Target, an LTXXQ motif family protein from Burkholderiaceae: MTVATHDQVDTRISGLHTRLQITAAQEDLWQKVAQVMRDNAGTMDSLRQTRASHANSMSAVDDLKSYGQIADAHADGIRKLTSAFQALYDSMSDVQKKNADLIFQTDHHHSAKKG

Starting design, a minibinder of 94 residues: SPSSRSALALFLDFPLAMVEASDAQRRYQRSGGRDPEARRAARRLLRRFFRRYAGPRASEADLERFVDGILSAGSPEEFDAAMNRFADFVEENS

Computed backbone of the complex, before any changes:
């Protein structure tokens, strides 16, 4: 990950801080969420760069293993984020919670998971 | 608003999105202009990818710009810049 990419992650974290209207009383909880976001980005970027460095030499099985490793890391990162965000969410006012719920909705929520 | 939701979804999934776009770029590079069908397939994949995160507010011209940005990136730095321009677009139009 380049220095410029590192700054972009922090910029997006700051943008989310503003959009969620994080208060001074919530700042410590927010910083835990932000750190998980930074850690997730770093882990995934490292795995992406490793995958890219081997792209022309991977067997089909290597490719599946590499992609599986990335999928696992992403899922683990979302679980850690969920845990940290739960604590922040519990500290939110009803108005903040309604706003957060609207912000976290996606146009893709209708996509079914196959279990 | 739908745009706000799309921007936040991209932020949460951005690390995985980087992997998918990187894979699509390499498929294009491997085709090297020697296989027009492989080139068209890479463009379709990237368009579908960018549409998923940009939501309904991105025009066809916007999508073409983002696809071209990825396909013309000649270095890791140029790739990162192209992905960050897309993320900025999604955030600003959210």
């Amino acid at each position: 990950m380049t220095v410029a990419t590192h700054d972009q992650v922090d910029t997006r974290i700051s943008g989310l801080h503003t959009r969620l209207q994080i208060t001074a009383a919530q700042e410590d909880l927010w910083q835990k969420v932000a750190q998980v976001m930074r850690d997730n980005a770093g882990t995934m970027d490292s795995l992406r760069q490793t995958r890219a460095s081997h792209a022309n030499s991977m067997s089909a099985v290597d490719d599946l293993k590499s992609y599986g490793q990335i999928a696992d890391a992403h899922a683990d990162g979302i679980r850690k984020l969920t845990s940290a965000f739960q604590a922040l969410y519990d500290s939110m006012s009803d108005v903040q919670k309604k706003n957060a719920d609207l912000i976290f909705q996606t146009d893709h929520h209708h996509s079914a998971k196959k279990g | 608003s739908p745009s706000s939701r799309s921007a936040l979804a991209l932020f949460l999934d951005f690390p995985l999105a980087m992997v998918e776009a990187s894979d699509a770029q390499r498929r294009y590079q491997r085709s090297g202009g020697r296989d027009p069908e492989a080139r068209r397939a890479a463009r379709r994949l990237l368009r579908r990818f960018f549409r998923r995160y940009a939501g309904p507010r991105a025009s066809e011209a916007d999508l073409e710009r983002f696809v071209d940005g990825i396909l013309s990136a000649g270095s890791p730095e140029e790739f990162d810049a192209a992905m960050n321009r897309f993320a900025d677009f999604v955030e600003e139009n959210s």

The site is mostly helical. Binder helix 1 runs from a hydrophobic patch around target L16, M37 and F104, past M44 and I70, to R48 and R51. Binder helix 4 makes largely polar contacts, including those with target T5, Q8 and R12. All structures and binding outcomes here come from computational prediction, not measurement.

Each design adds mutations to the incumbent, the best binder so far, and is compared with it. Mutations carry forward only when their design becomes the incumbent.

Design 1: How would L16Q/E91D change the interaction with the target?

Result: The predicted interaction weakens. In the incumbent, binder L16 rests against target M44 and H74, and binder E91 forms a salt bridge with target R12. The variant cannot be placed reliably, so either a lost hydrophobic contact or the shorter reach of aspartate could be responsible.

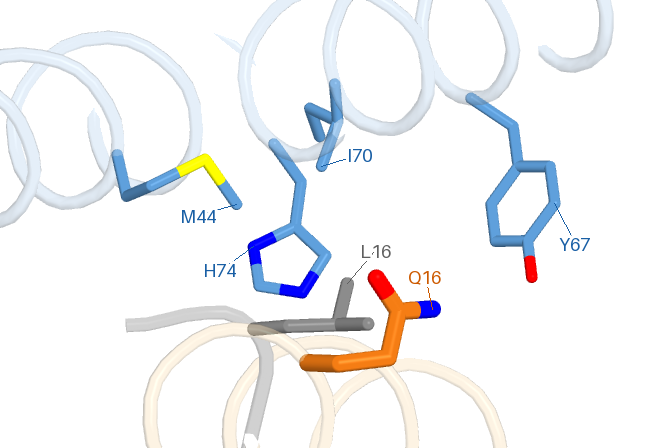
L16Q, with the old side chain in gray, the new one in orange, and target M44, Y67, I70 and H74 in blue. In every panel, a dashed line is a polar contact in that particular model; the text goes by what most predictions agree on, which may be fewer bonds.

Design 2: What does V19Y/R30A do to binding?

Result: It weakens predicted binding. Binder V19 sits against target R48 and I70, while binder R30 only grazes target A55 and N56. Tyrosine may be too bulky for the valine's space, but the variant yields no dependable pose to confirm this.

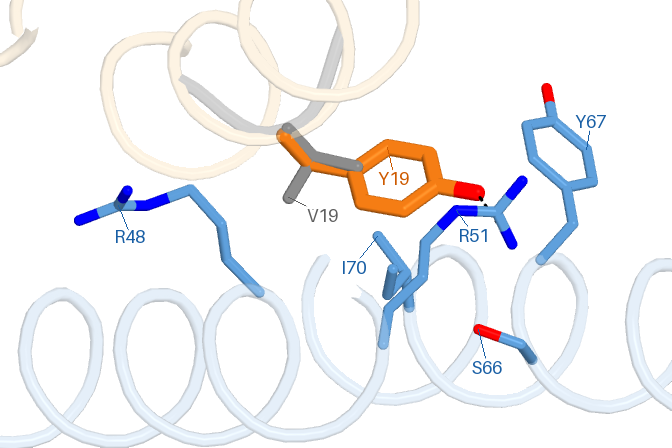
V19Y with target R48, R51, S66, Y67 and I70.

Design 3: Would L16N/E20D be preferred over the incumbent for engaging the target?

Result: No, the incumbent is predicted to bind better. The variant's placement is uncertain. Binder E20 hardly reaches target Y67 to begin with, so suspicion falls on position 16, where a polar side chain again replaces the leucine covering target M44 and H74.

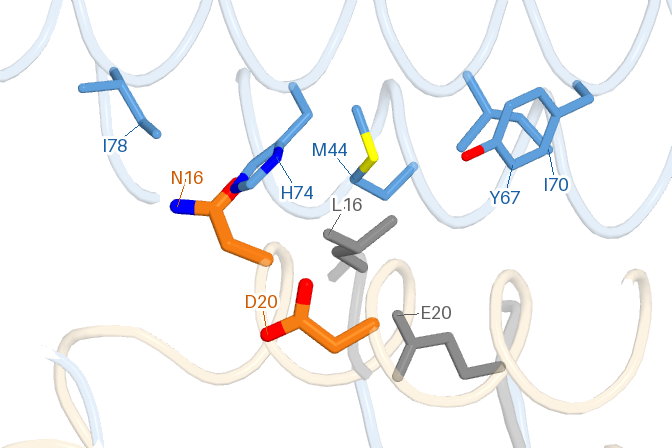
L16N/E20D with target M44, Y67, I70, H74 and I78.

Design 4: What happens to affinity when P15L/D80Q is introduced into the binder?

Result: Predicted affinity falls. Binder P15 lies against target M44, and binder D80 makes a hydrogen bond to target T5 and a salt bridge with R48. Neutral glutamine cannot keep that bridge, but with no trustworthy pose, neither mutation can be singled out.

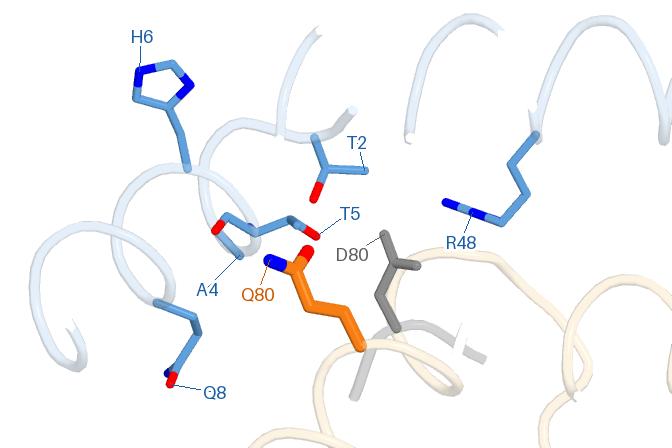
D80Q, laid onto the earlier design's pose, with target T2, T5, Q8 and R48.

Design 5: How would E20F/P76D change the interaction?

Result: The modelled interaction strengthens, making this the incumbent. Binder F20 has no stable partner, and binder D76, in helix 4, only brushes target T2 and Q49. The benefit may be indirect, since binder D23 now leans on target Y67 and hydrogen-bonds to it.

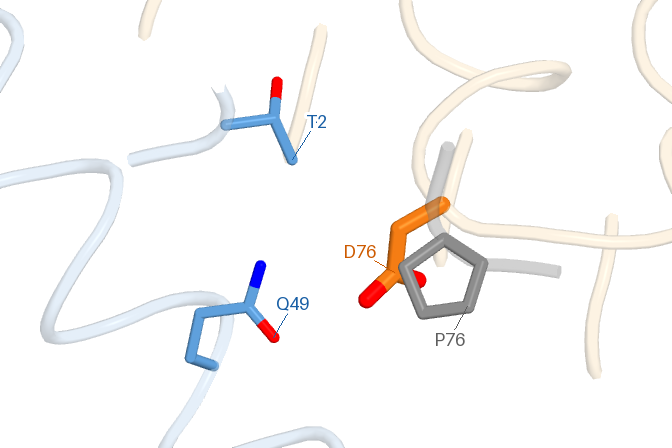
P76D with target T2 and Q49.

Design 6: What does F11I/D23Q do to binding?

Result: It greatly weakens predicted binding. Binder F11 contacts target R12 and M37, while binder D23 pairs with target R51 and hydrogen-bonds to Y67. No reliable pose emerges. Shrinking one side chain and neutralizing the other plausibly loosens helix 1 at two separate points.

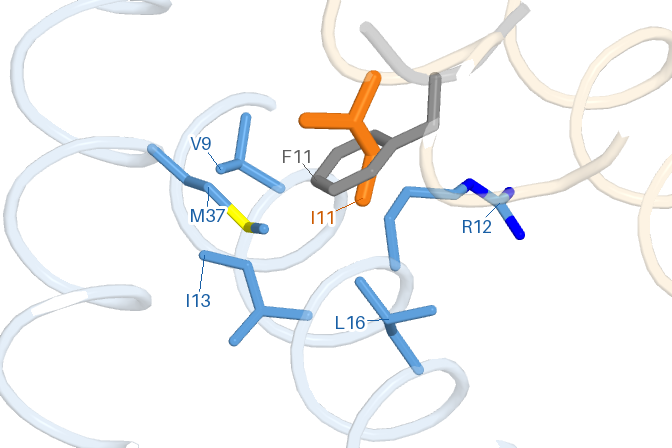
F11I with target V9, R12, I13, L16 and M37.

Design 7: Would P15L/A87Y be preferred over the incumbent?

Result: No, their predicted binding is about equal. Binder L15 reaches target N40 and A41 as well as M44, and binder Y87 meets target R12 more fully than alanine does. However, the binder shifts, and its L8 and F11 lose target I103 and R12, respectively. Gains and losses may cancel.

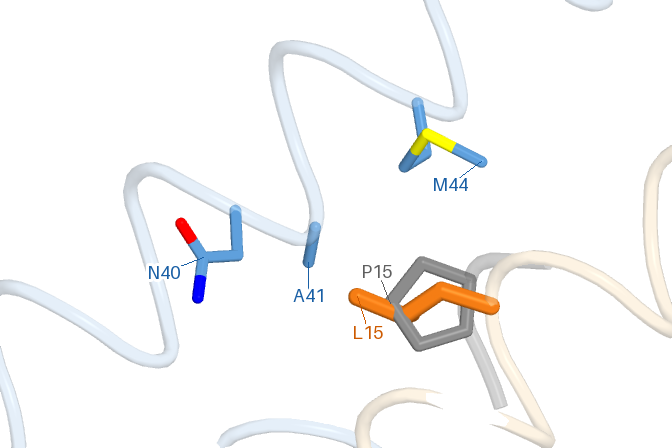
P15L with target N40, A41 and M44.

Design 8: What happens to affinity when F14L/P56R is introduced?

Result: Predicted affinity rises sharply, and this design becomes the incumbent. Binder position 14 goes from no lasting contact to skimming target R12, while loop position 56 stays off the interface. Elsewhere, binder F11 gains target V9, binder F20 gains target Y67, and a backbone hydrogen bond links binder L12 to target H74. Helix 1 may seat better, though the mutated residues' own contacts explain little.

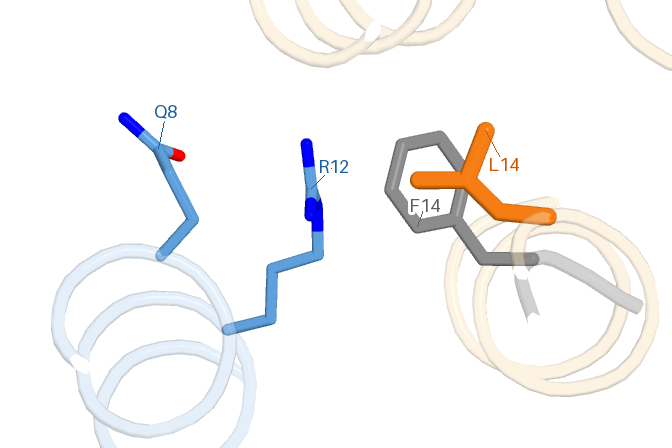
F14L with target Q8 and R12.

Design 9: How would F11M/D80K change the interaction?

Result: The computed interaction strengthens, so both mutations carry forward. Binder M11 keeps target R12 and M37 but gives up V9. Binder K80 forms a salt bridge with target D45, where aspartate faced a like charge, but trades the bridge with target R48 for a possible repulsion. New packing of binder L8, L12 and P15 against target F85, I78 and A41, respectively, may tip the balance.

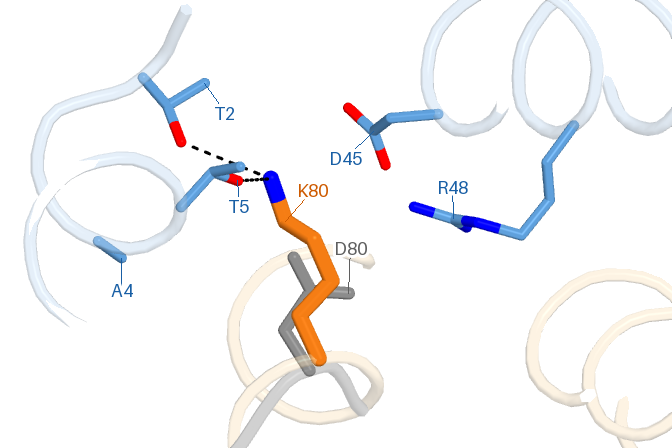
D80K with target T2, T5, D45 and R48.

Design 10: What does L14I/D23N do to binding?

Result: It weakens predicted binding. Binder I14 makes fuller contact with target R12, but binder N23 offers only a hydrogen bond to target R51, where aspartate supplied a salt bridge and also bonded to Y67. Losing that charge is a plausible cause, consistent with design 6.

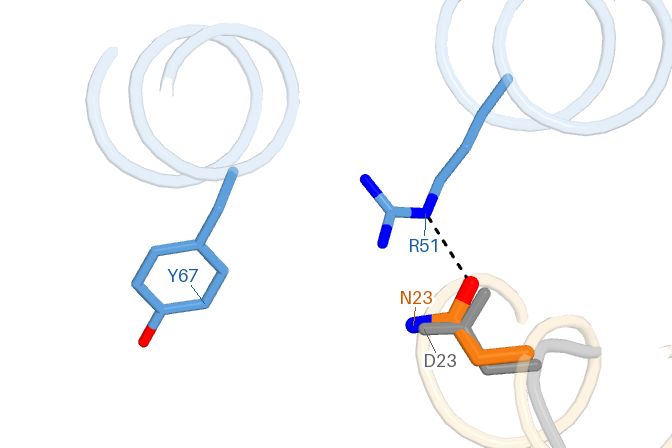
D23N with target R51 and Y67.

Design 11: Would L8M/R52K be preferred for engaging the target?

Result: No, neither design is predicted to bind better. Binder M8 retains leucine's contacts with target L16, M37, F85 and F104 and adds L81, suggesting that this patch can accommodate another flexible hydrophobic residue. Binder position 52, in helix 2, remains at the fringe near target T106.

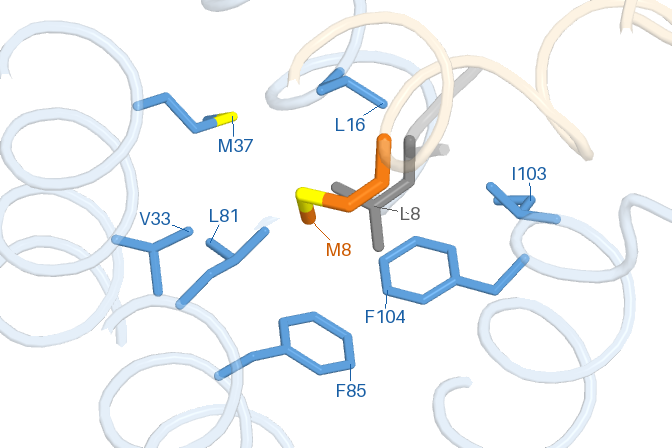
L8M with target L16, M37, L81, F85 and F104.

Design 12: What happens to affinity with M11D/V19D?

Result: Predicted affinity falls steeply. Binder D11 gains a salt bridge with target R12, and binder D19 leaves target R48 and I70 to pair with R51. These bridges probably cannot repay the cost of stripping water from charged groups at sites that held hydrophobic side chains.

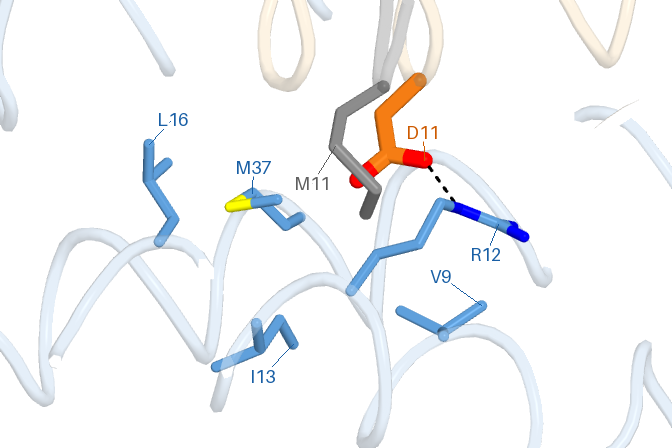
M11D with target V9, R12, I13, L16 and M37.

Design 13: How would L8Q/L14Q change the interaction?

Result: The predicted interaction becomes much weaker. Glutamine at binder position 8 keeps none of leucine's contacts with target L16, M37, F85 and F104. Binder position 14 is marginal before and after, so vacating the hydrophobic patch is the likelier explanation.

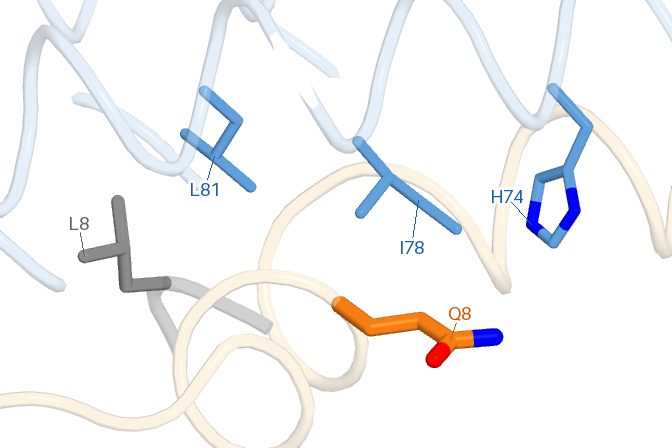
L8Q, with the old binder laid onto the new pose, beside target H74, I78 and L81.

Design 14: What does S4N/L14P/R51E/G69A do to binding?

Result: It severely weakens modelled binding. Binder position 4 loses faint contacts with target R19 and I103, and binder positions 51 and 69 stay off the interface. Binder P14 still grazes target R12, but proline may distort helix 1, especially beside P15. That could explain why the pose moves and binder L8 loses target L16, F85 and F104.

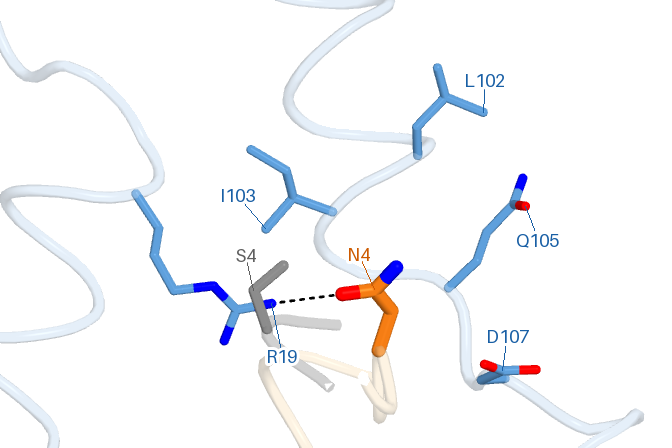
S4N, with the old binder laid onto the new pose, beside target R19, I103 and Q105.

Design 15: Would L8M/A87V be preferred over the incumbent?

Result: No, the incumbent is expected to bind better. Binder M8 holds the hydrophobic patch and binder V87 presses on target R12, but binder D13, P15 and F20 lose target H74, A41 and Y67, respectively. Design 11 tolerates L8M, which hints at a cost from valine, a poor helix former, without isolating it.

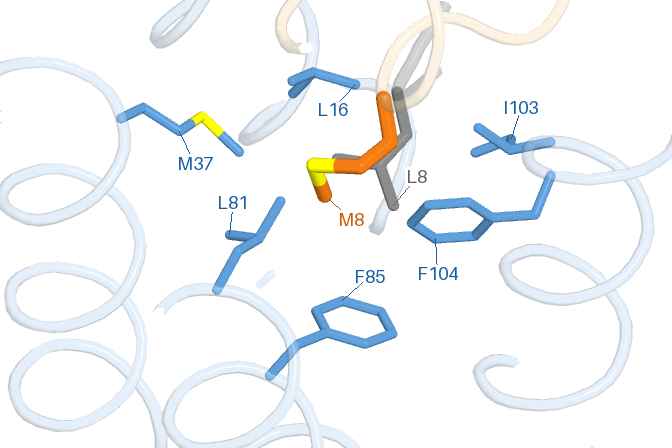
L8M with target L16, M37, F85, I103 and F104.

Design 16: What happens to affinity when L10Y/R51K is introduced into the binder?

Result: Predicted affinity holds steady. Binder position 10 still only skims target R12, and binder position 51 has no persistent partner. Changes elsewhere may offset each other: binder A7 gains target F104, for example, while binder L8 loses target L16.

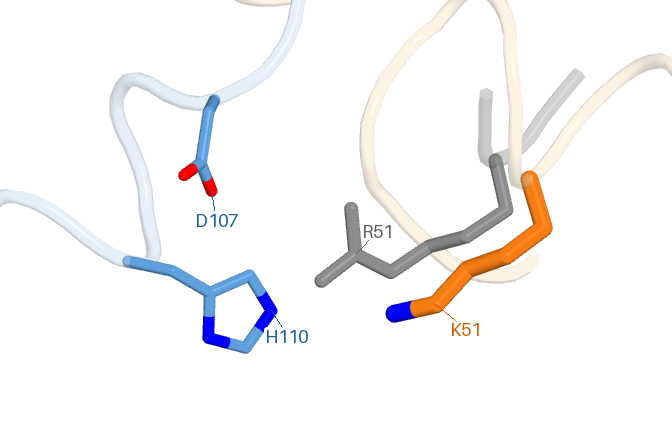
Binder R51K with target D107 and H110.

Design 17: How would R5W/P15I change the interaction?

Result: The predicted interaction weakens greatly. Binder loop residue R5 lies against target I103 and Q105, whereas tryptophan meets target I78 instead. Binder I15 keeps proline's partners, target A41 and M44, but the backbone hydrogen bond between binder L12 and target H74 disappears. The redirected loop contact may be costly, though isoleucine could contribute.

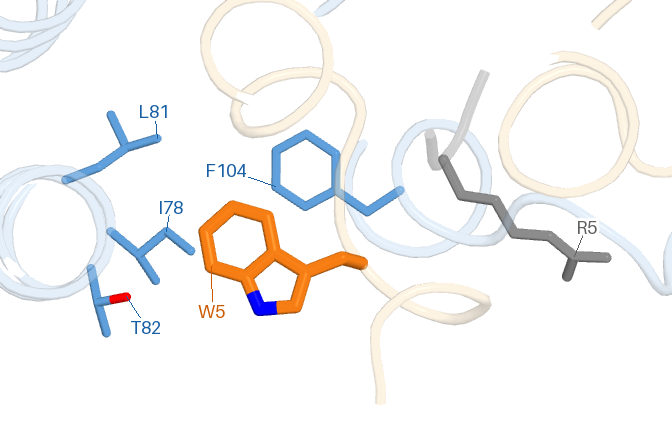
R5W, with the old binder laid onto the new pose, beside target I78, L81, T82 and F104.

Design 18: What does L14Y/M18D do to binding?

Result: It sharply weakens predicted binding. Binder Y14 settles against target R12, and binder position 18 remains barely in reach of target R48. Hydrogen bonds from binder L12 and D13 to target H74 are lost. An aromatic ring at 14 may undo the seating inferred in design 8, or aspartate may destabilize the helix.

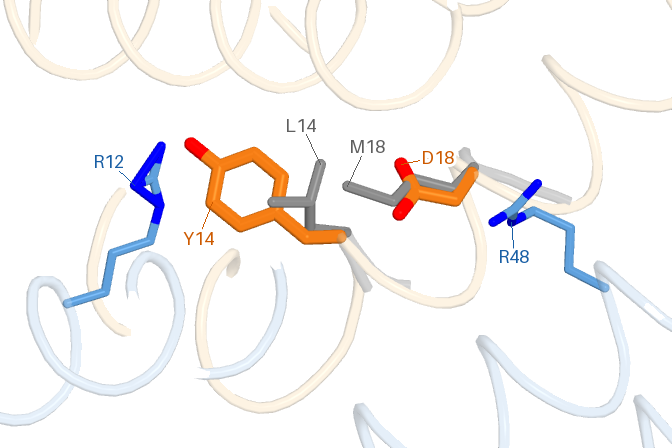
L14Y/M18D with target R12 and R48.

Design 19: Would L10F/R26Q/A61E/S94A be preferred over the incumbent?

Result: Yes, it is predicted to bind better and becomes the incumbent. Binder Q26 keeps arginine's contacts with target A52 and A55 while removing a positive charge beside target R51. Binder F10 only brushes target R12, and binder E61 and A94 make no lasting contact. Relief of repulsion is a reasonable explanation, although no design tests R26Q alone.

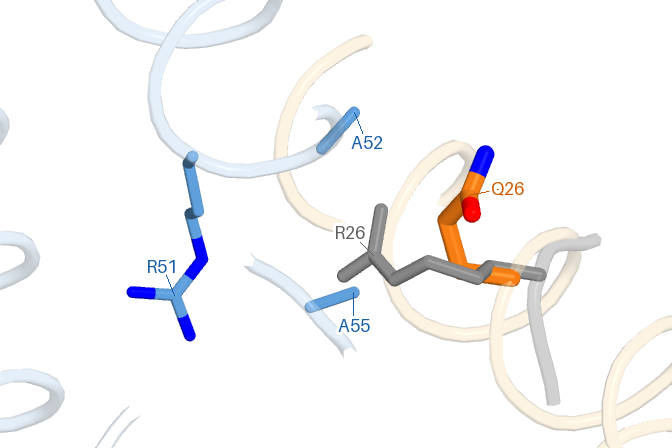
R26Q with target R51, A52 and A55.

Design 19 is the best overall, with far better predicted binding than the start and a confidently modelled interface. It carries L10F/F11M/F14L/E20F/R26Q/P56R/A61E/P76D/D80K/S94A.

Its sequence: SPSSRSALAFMLDLPLAMVFASDAQQRYQRSGGRDPEARRAARRLLRRFFRRYAGRRASEEDLERFVDGILSAGSDEEFKAAMNRFADFVEENA

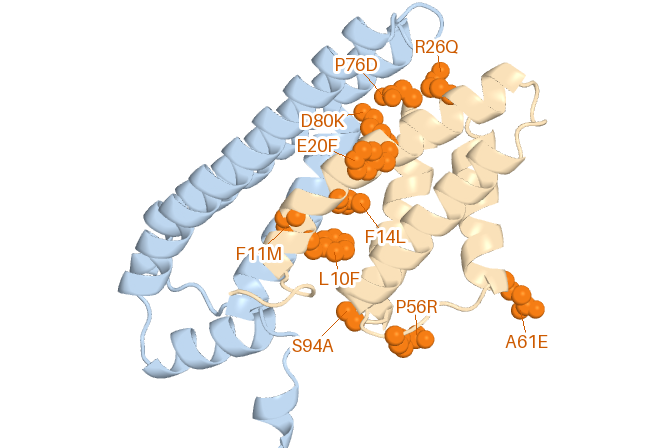
The whole final complex, with the target in pale blue, the binder in pale orange, and side chains that differ from the start as orange spheres.

Because mutations are always tested in groups, the preferences at each position are inferences. The predictions favor a hydrophobic face on binder helix 1: leucine or possibly methionine at 8 for target L81, F85 and F104, and methionine or phenylalanine at 11 for target M37 and R12. Binder L12, P15, L16, V19 and F20 continue that face across target I78, M44, H74, I70 and Y67. Leucine is favored at binder position 14 despite little direct contact.

Around that face, the predictions favor matching the target's charges. Near target R51, the binder does best with aspartate at 23 and neutral glutamine at 26. In helix 4, binder D76 pairs with target R48, binder K80 with target D45, and binder D88 and E91 with target R12, which also hydrogen-bonds to binder N84.

The predictions disfavor binders with polar or charged replacements at 8, 11, 16 or 19, tyrosine at 19, a neutral amide at 23, or proline or an aromatic ring at 14. Added salt bridges do not appear to make up for lost hydrophobic packing.